# Fitting a nanobody to the helices and loop of a Bosea hydrolase

Let's begin with a tryptophan. It sits on a helix, and it is the only one in our target sequence, which comes from an alpha/beta-hydrolase family hydrolase of Bosea and may be just one domain.

Here is the target: MKLRRISKRTVKPDRWAAFDSLSQPVRQALAHAAHPLDPLKLISAGSVDDALRRIARLDAAARRRVDRSE

And here is our starting nanobody: AVQLQASGGGFVQPGGSLRLSCAASGFTFSRYTMGWFRQAPGKEREFVSAISWSKGYTYYADSVKGRFTISRDNSKNTVYLQMNSLRAEDTATYYCARLGRGRFSGFVGPEEYDVWGQGTQVTVSS

Folding the sequences together gives this model.
Amino acid sequence: MKLRRISKRTVKPDRWAAFDSLSQPVRQALAHAAHPLDPLKLISAGSVDDALRRIARLDAAARRRVDRSE
Amino acid sequence: AVQLQASGGGFVQPGGSLRLSCAASGFTFSRYTMGWFRQAPGKEREFVSAISWSKGYTYYADSVKGRFTISRDNSKNTVYLQMNSLRAEDTATYYCARLGRGRFSGFVGPEEYDVWGQGTQVTVSS
């Protein structure tokens, strides 16, 4: 008989799975963000409003990096 | 070679309908978010619609919500845009585009897309 360790299929969520788990208002806000943002930073938000505030902060921080690299 | 070829444009009266198609080749179509943009003469290219690869969630510019429907058929490597209730302001060249891998935000912006089709002309005129 063969008893192998069960492989870990869910070691960590991928970024597409994280994006897909977000509510529609949060997905829409990410779609309209000015810069690429990581949806993994949003899955811990306790509310839609908290997620939207995080998006605004992350987008502003990304804009500052782009402005400096010019 | 990675290619996108949009077709289905034409002349149509206000209130009419058209269905655009965008045939993809040279890449694993089912693993990419796809979008439609449009550009009228003298204007910047603007976002119309996008459809995600994983769960097929759809996104629309406010100006087209309720009138346009994006869809995809992965077995045909094709994304579609059904345009209903067309208006004169919908007159533009319509482009399909492939969203770059790893892009999860900002996909209303054209710079996030790494492959573009040649475009198909839609003219809405009475």

Every structure and change in binding you meet here is computed, not measured. Numbering runs sequentially along each chain, without an antibody scheme. A script picks mutations and applies them to the best nanobody so far, which I call the parent sequence.

## CDR3 and the target's loop

We start by evaluating V108G, in CDR3, and the result is predicted to bind about as tightly as the parent sequence. Neither has a reliable pose, so I can't say what the valine touches. We keep it.

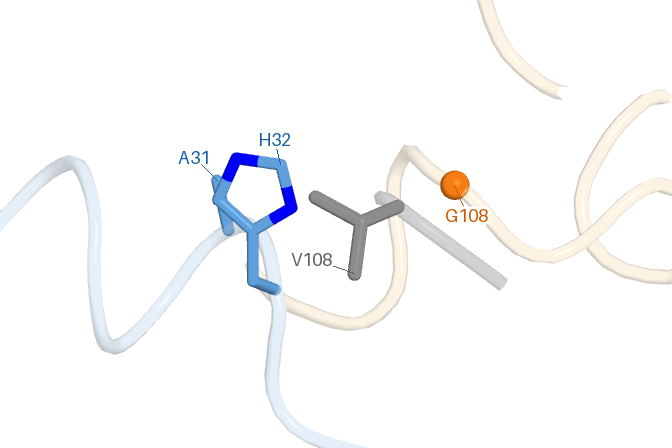
V108G near target A31 and H32, with the old side chain gray, the new one orange and target residues blue. Throughout, dashed lines are the polar contacts of just the one model drawn; the discussion ignores those that don't recur across predictions.

Looking at F107R, next door, the predicted verdict is unfavorable. An aromatic ring gives way to a positive charge, but we still have no dependable contacts to explain the loss.

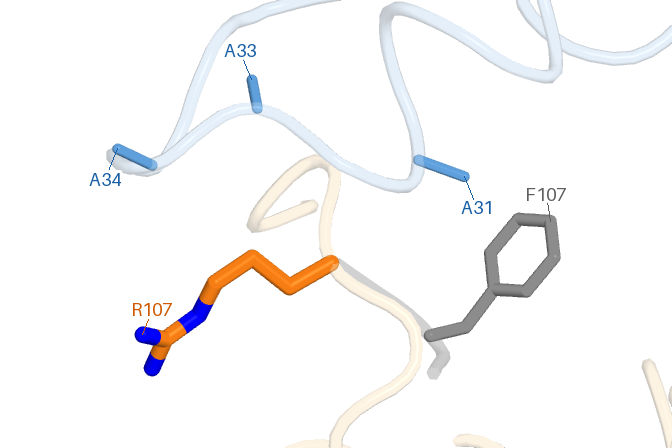
F107R near target A31, A33 and A34, with the old binder laid onto the new pose.

Given S52T in CDR2 and G109I in CDR3, we would expect improved binding. Now a credible pose appears: T52 rests on the target's tryptophan, W16, while I109 lies against target loop residues A34, H35 and P36. Both mutations add nonpolar surface, and either could be helping. This becomes the parent sequence.

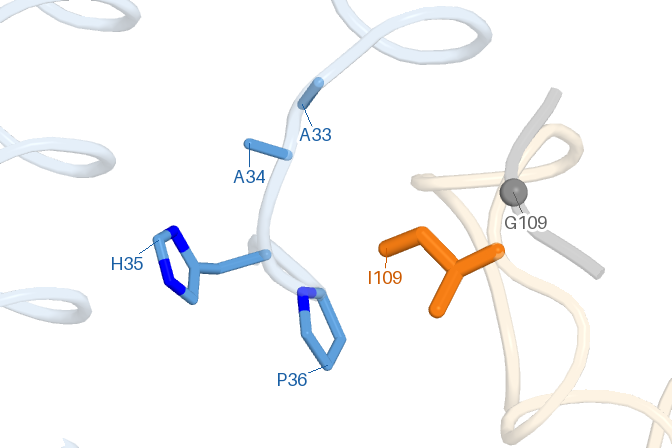
G109I beside target A33, A34, H35 and P36.

## CDR2, CDR3 and the target's helices

Judged against this parent sequence, Y57M in CDR2 diminishes predicted binding. The tyrosine lies against target D20 and R27, and with methionine the pose becomes uncertain. Perhaps a flexible chain cannot replace that flat ring.

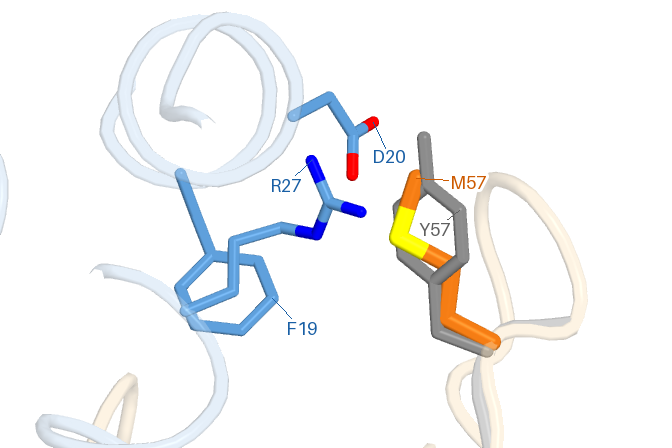
Y57M near target F19, D20 and R27.

Next it is V108L under evaluation, and it is modelled to bind about as tightly as the parent sequence. Leucine leans on target H32, just as valine does. Hydrogen bonds to the target's backbone appear elsewhere, while I109 loses target H35, with no net benefit. Valine stays.

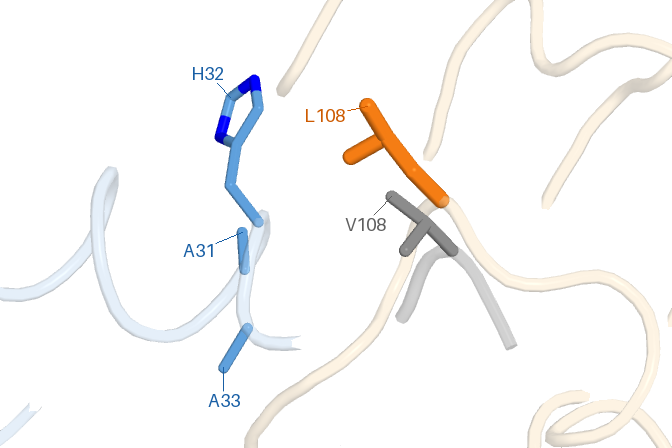
V108L beside target A31, H32 and A33.

For W53I with Y57D, the computed verdict is unfavorable. We remove two CDR2 rings, one from target W16 and one from target D20 and R27, and no clear pose remains. The new aspartate might repel target D20, but we can't separate the mutations.

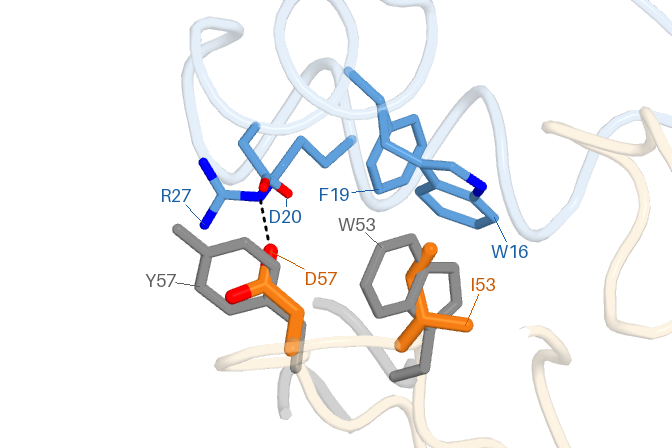
W53I and Y57D near target W16, F19, D20 and R27.

Given S54L, we would expect diminished binding. This CDR2 serine hydrogen-bonds to target D20. Leucine's side chain cannot, which may be why the pose becomes doubtful.

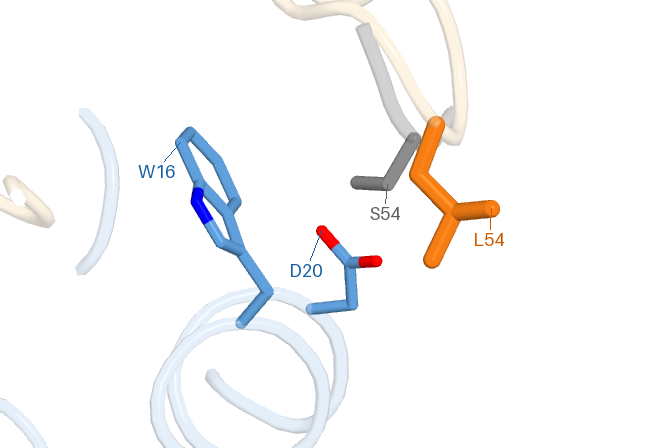
S54L near target W16 and D20.

Compared with the parent sequence, F107G greatly weakens predicted binding. The phenylalanine touches target F19 and A31, and its backbone bonds to that of A31. Glycine could in principle keep the bond, yet gives no reliable pose. Since arginine also falls short here, the ring probably helps seat CDR3.

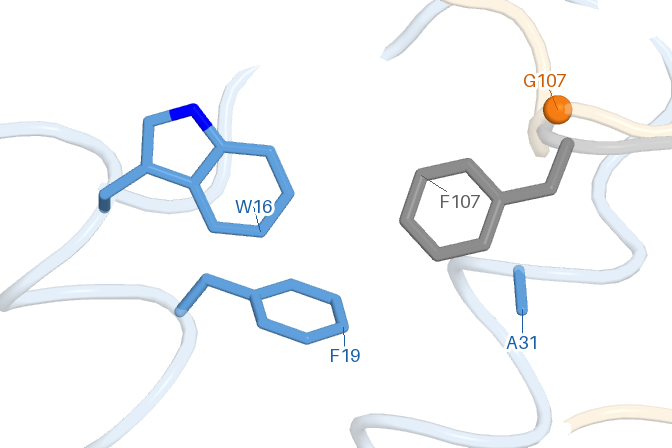
F107G laid onto the earlier pose, near target W16, F19 and A31.

Now we evaluate W53Y with S105E, and get a far looser predicted binder. W53 meets target W16, while S105, in CDR3, nestles against target L30 and L37 and bonds to the backbone of L37. The new design has no trustworthy pose. Glutamate may be too large and charged for that niche, though the smaller ring at 53 could also contribute.

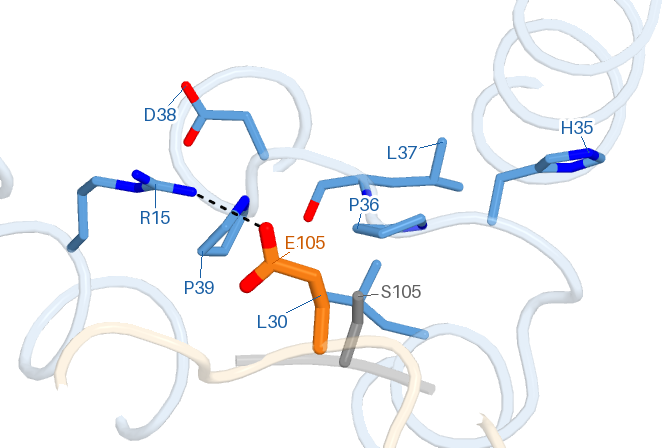
S105E among target R15, L30 and H35 through P39.

Looking at V108S with I109G, the predicted verdict is neutral, and the parent sequence stays. Where valine rests on target H32, serine only grazes A31 and H32, and glycine gives up the isoleucine's loop contacts. New bonds from S105 and G106 to the target's backbone may compensate. So I109 looks dispensable, at least alongside S108.

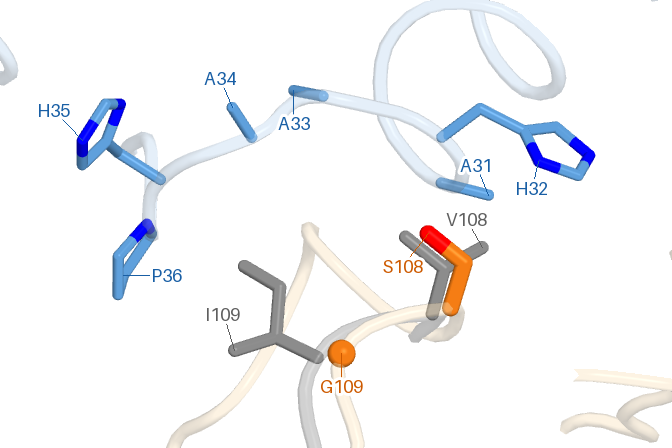
V108S and I109G along target A31 through P36.

Given T52V and Y57Q, we would expect much weaker binding. Valine keeps the shape of the threonine beside target W16 but lacks its hydroxyl, and glutamine removes the ring from target D20 and R27. With no settled pose, either loss could matter.

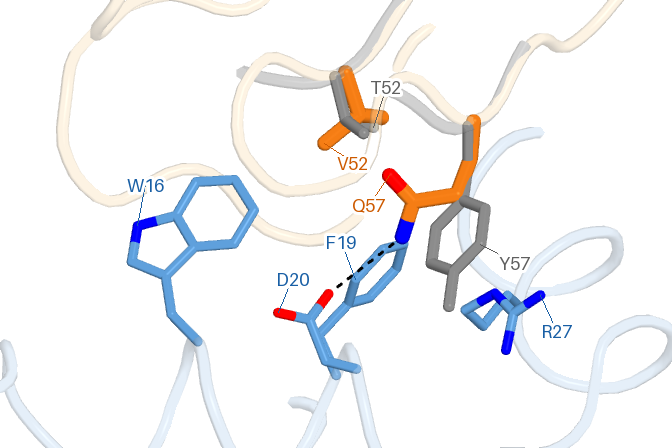
T52V and Y57Q near target W16, F19, D20 and R27.

Against the parent sequence, S54D lowers predicted binding. The hydroxyl bonded to target D20 becomes a like-charged carboxylate, and the pose is uncertain. Together with the leucine result, this suggests a need for a small hydrogen-bond donor.

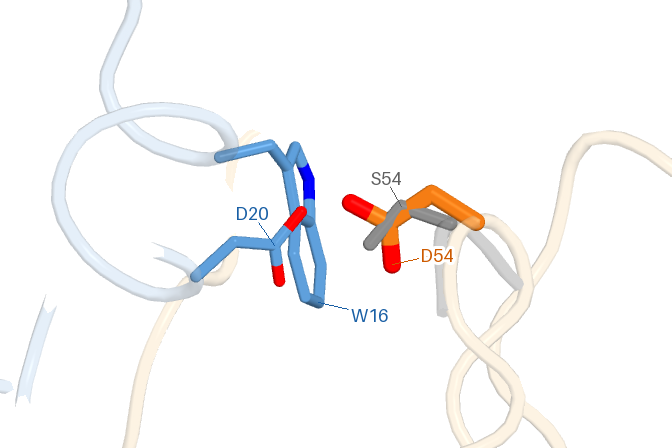
S54D near target W16 and D20.

## Across the site, from P36 to W16

Here it is G106V with I109W being evaluated, and the predicted binding is looser. G106 makes a backbone bond with target L30, and I109 covers target A34 through P36. Added bulk could crowd either spot, but we have no firm pose to check.

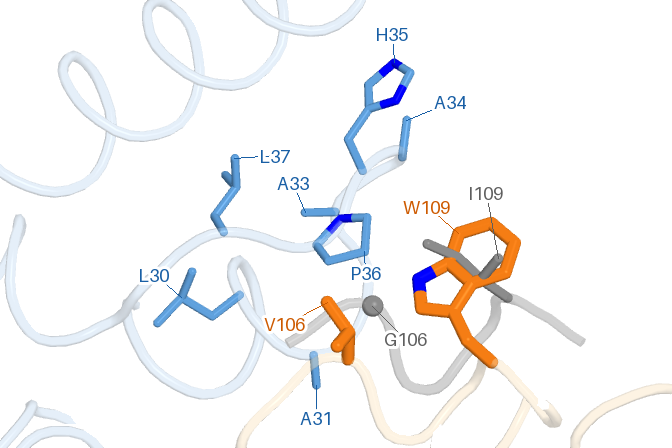
G106V and I109W near target L30, A31 and A33 through L37.

For T52L with Y59W, the computed verdict is strongly unfavorable. In the parent sequence, T52 touches target W16, and Y59 lies along target R27, Q28 and A31. Both CDR2 side chains grow and the pose becomes unclear, possibly because one or both no longer fit.

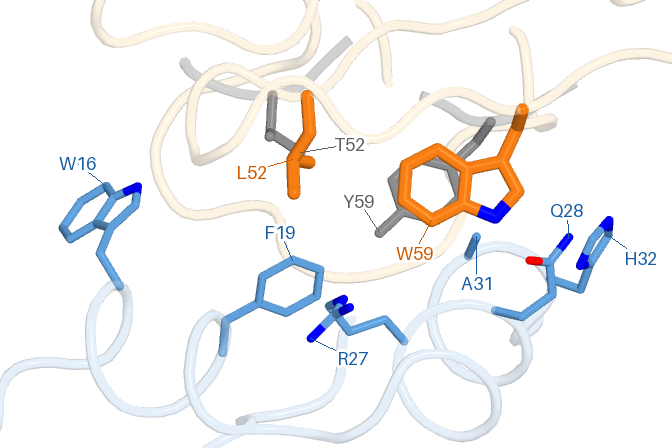
T52L and Y59W near target W16, F19, R27, Q28 and A31.

Given F104R and E112D in CDR3, we would expect sharply diminished binding. F104 sits among target R15, W16 and P39, and E112 reaches target P36. The new design cannot be placed reliably. Arginine may be repelled by target R15, and the shorter aspartate may fall short of P36.

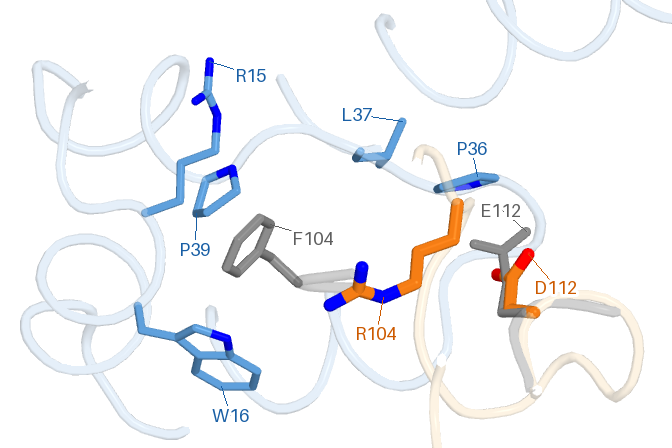
F104R and E112D laid onto the earlier pose, near target R15, W16, P36 and P39.

Judged against the parent sequence, W53P greatly improves predicted binding. Proline, though much smaller, still touches target W16. Meanwhile T52 gains target F19, R103 gains target P36, and S105 bonds to the backbone of target H35, although I109 loses that histidine. My inference is that a compact, rigid residue lets both binder loops settle better. We carry it forward.

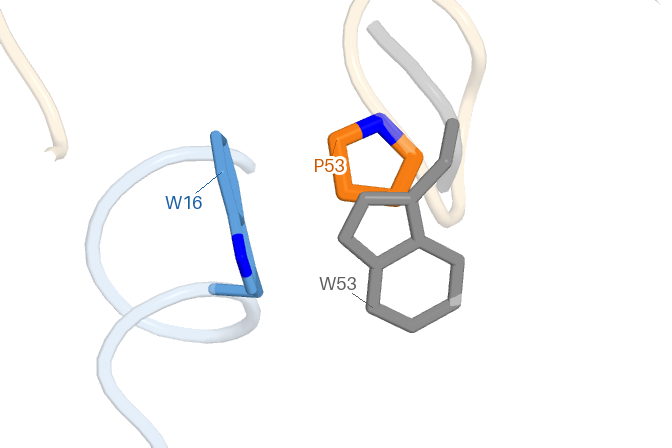
W53P beside target W16.

## The backbone of the target's loop

We turn to Y57W with S105L, and the result is a far looser predicted binder. The pose shifts. W57 keeps target R27, adds F19 and bonds to D20. L105 moves against target R15, W16, F19 and P39, making a backbone bond with L37, but the serine's own bonds to target H35 and L37 are gone. So is the bond from S54 to target D20. New packing, here and elsewhere, apparently cannot repay such losses.

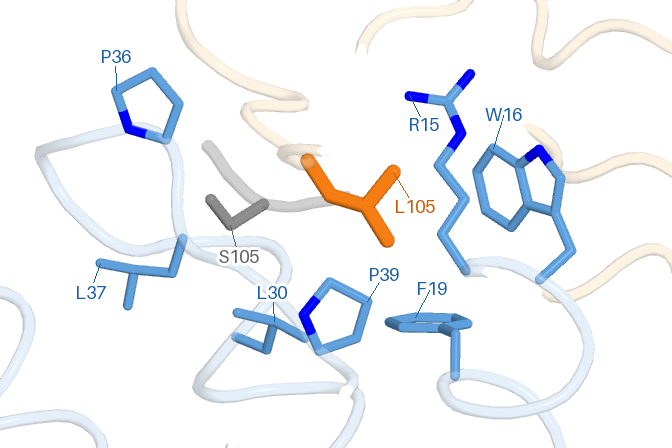
S105L among target R15, W16, F19, L30, L37 and P39.

Looking at V108Q with E111S, both in CDR3, the predicted verdict is favorable. Glutamine keeps the valine's contact with target H32 and adds a hydrogen bond to its backbone. Nearby, S105 gains target A33, G106 trades its bond to target L30 for one to A33, and F104 takes over target F19 from F107. Position 111 has no lasting contact before or after, but losing its charge could matter, so the credit goes to the pair. Both join the parent sequence.

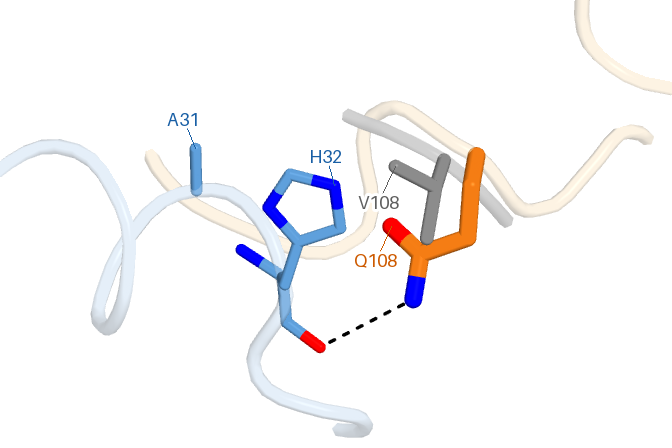
V108Q beside target A31 and H32.

Given S105T and G106F, we would expect much poorer binding. S105 bonds to the target's backbone at H35 and L37, and G106 does so at A31 and A33. Such a close approach probably leaves little room for extra bulk, and no convincing pose survives.

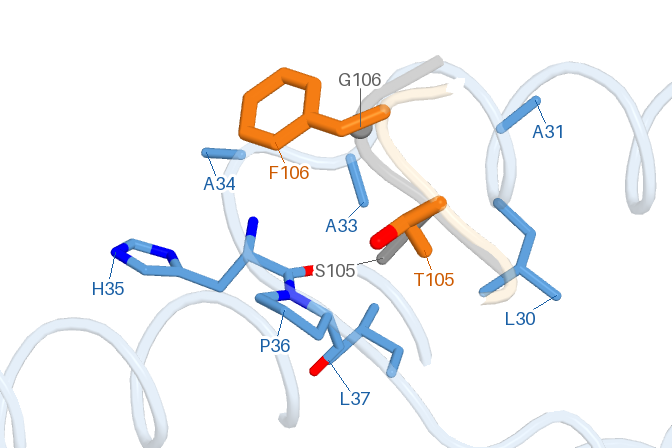
S105T and G106F near target L30, A31 and A33 through L37.

## The whole interface

Our best design carries S52T, W53P, V108Q, G109I and E111S. It has a confidently modelled interface and is predicted to bind far better than the start.

Here is its sequence: AVQLQASGGGFVQPGGSLRLSCAASGFTFSRYTMGWFRQAPGKEREFVSAITPSKGYTYYADSVKGRFTISRDNSKNTVYLQMNSLRAEDTATYYCARLGRGRFSGFQIPSEYDVWGQGTQVTVSS

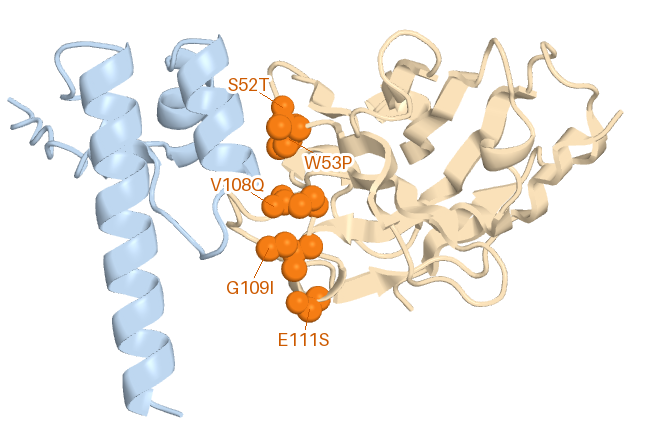
The final complex, with the target pale blue, the binder pale orange and side chains that differ from the start as orange spheres.

So what does this target want? Around its W16 and F19, the predictions favor compact residues, threonine at binder position 52 and proline at 53, alongside phenylalanine at 104. For its D20, they favor a small hydrogen-bond donor at 54. Along its helices, they favor keeping the binder's Y57, Y59 and F107.

The target's backbone from A31 to L37 offers hydrogen bonds, and here the predictions favor serine at binder position 105 and glycine at 106. Position 108 is tolerant, with glutamine doing best when paired with S111, and isoleucine at 109 seems optional.

They disfavor stripping the rings from 57 or 107, and putting leucine or aspartate at 54. Bulk at 105 or 106 and a positive charge at 104 also look worth avoiding, though that evidence comes only from paired mutations.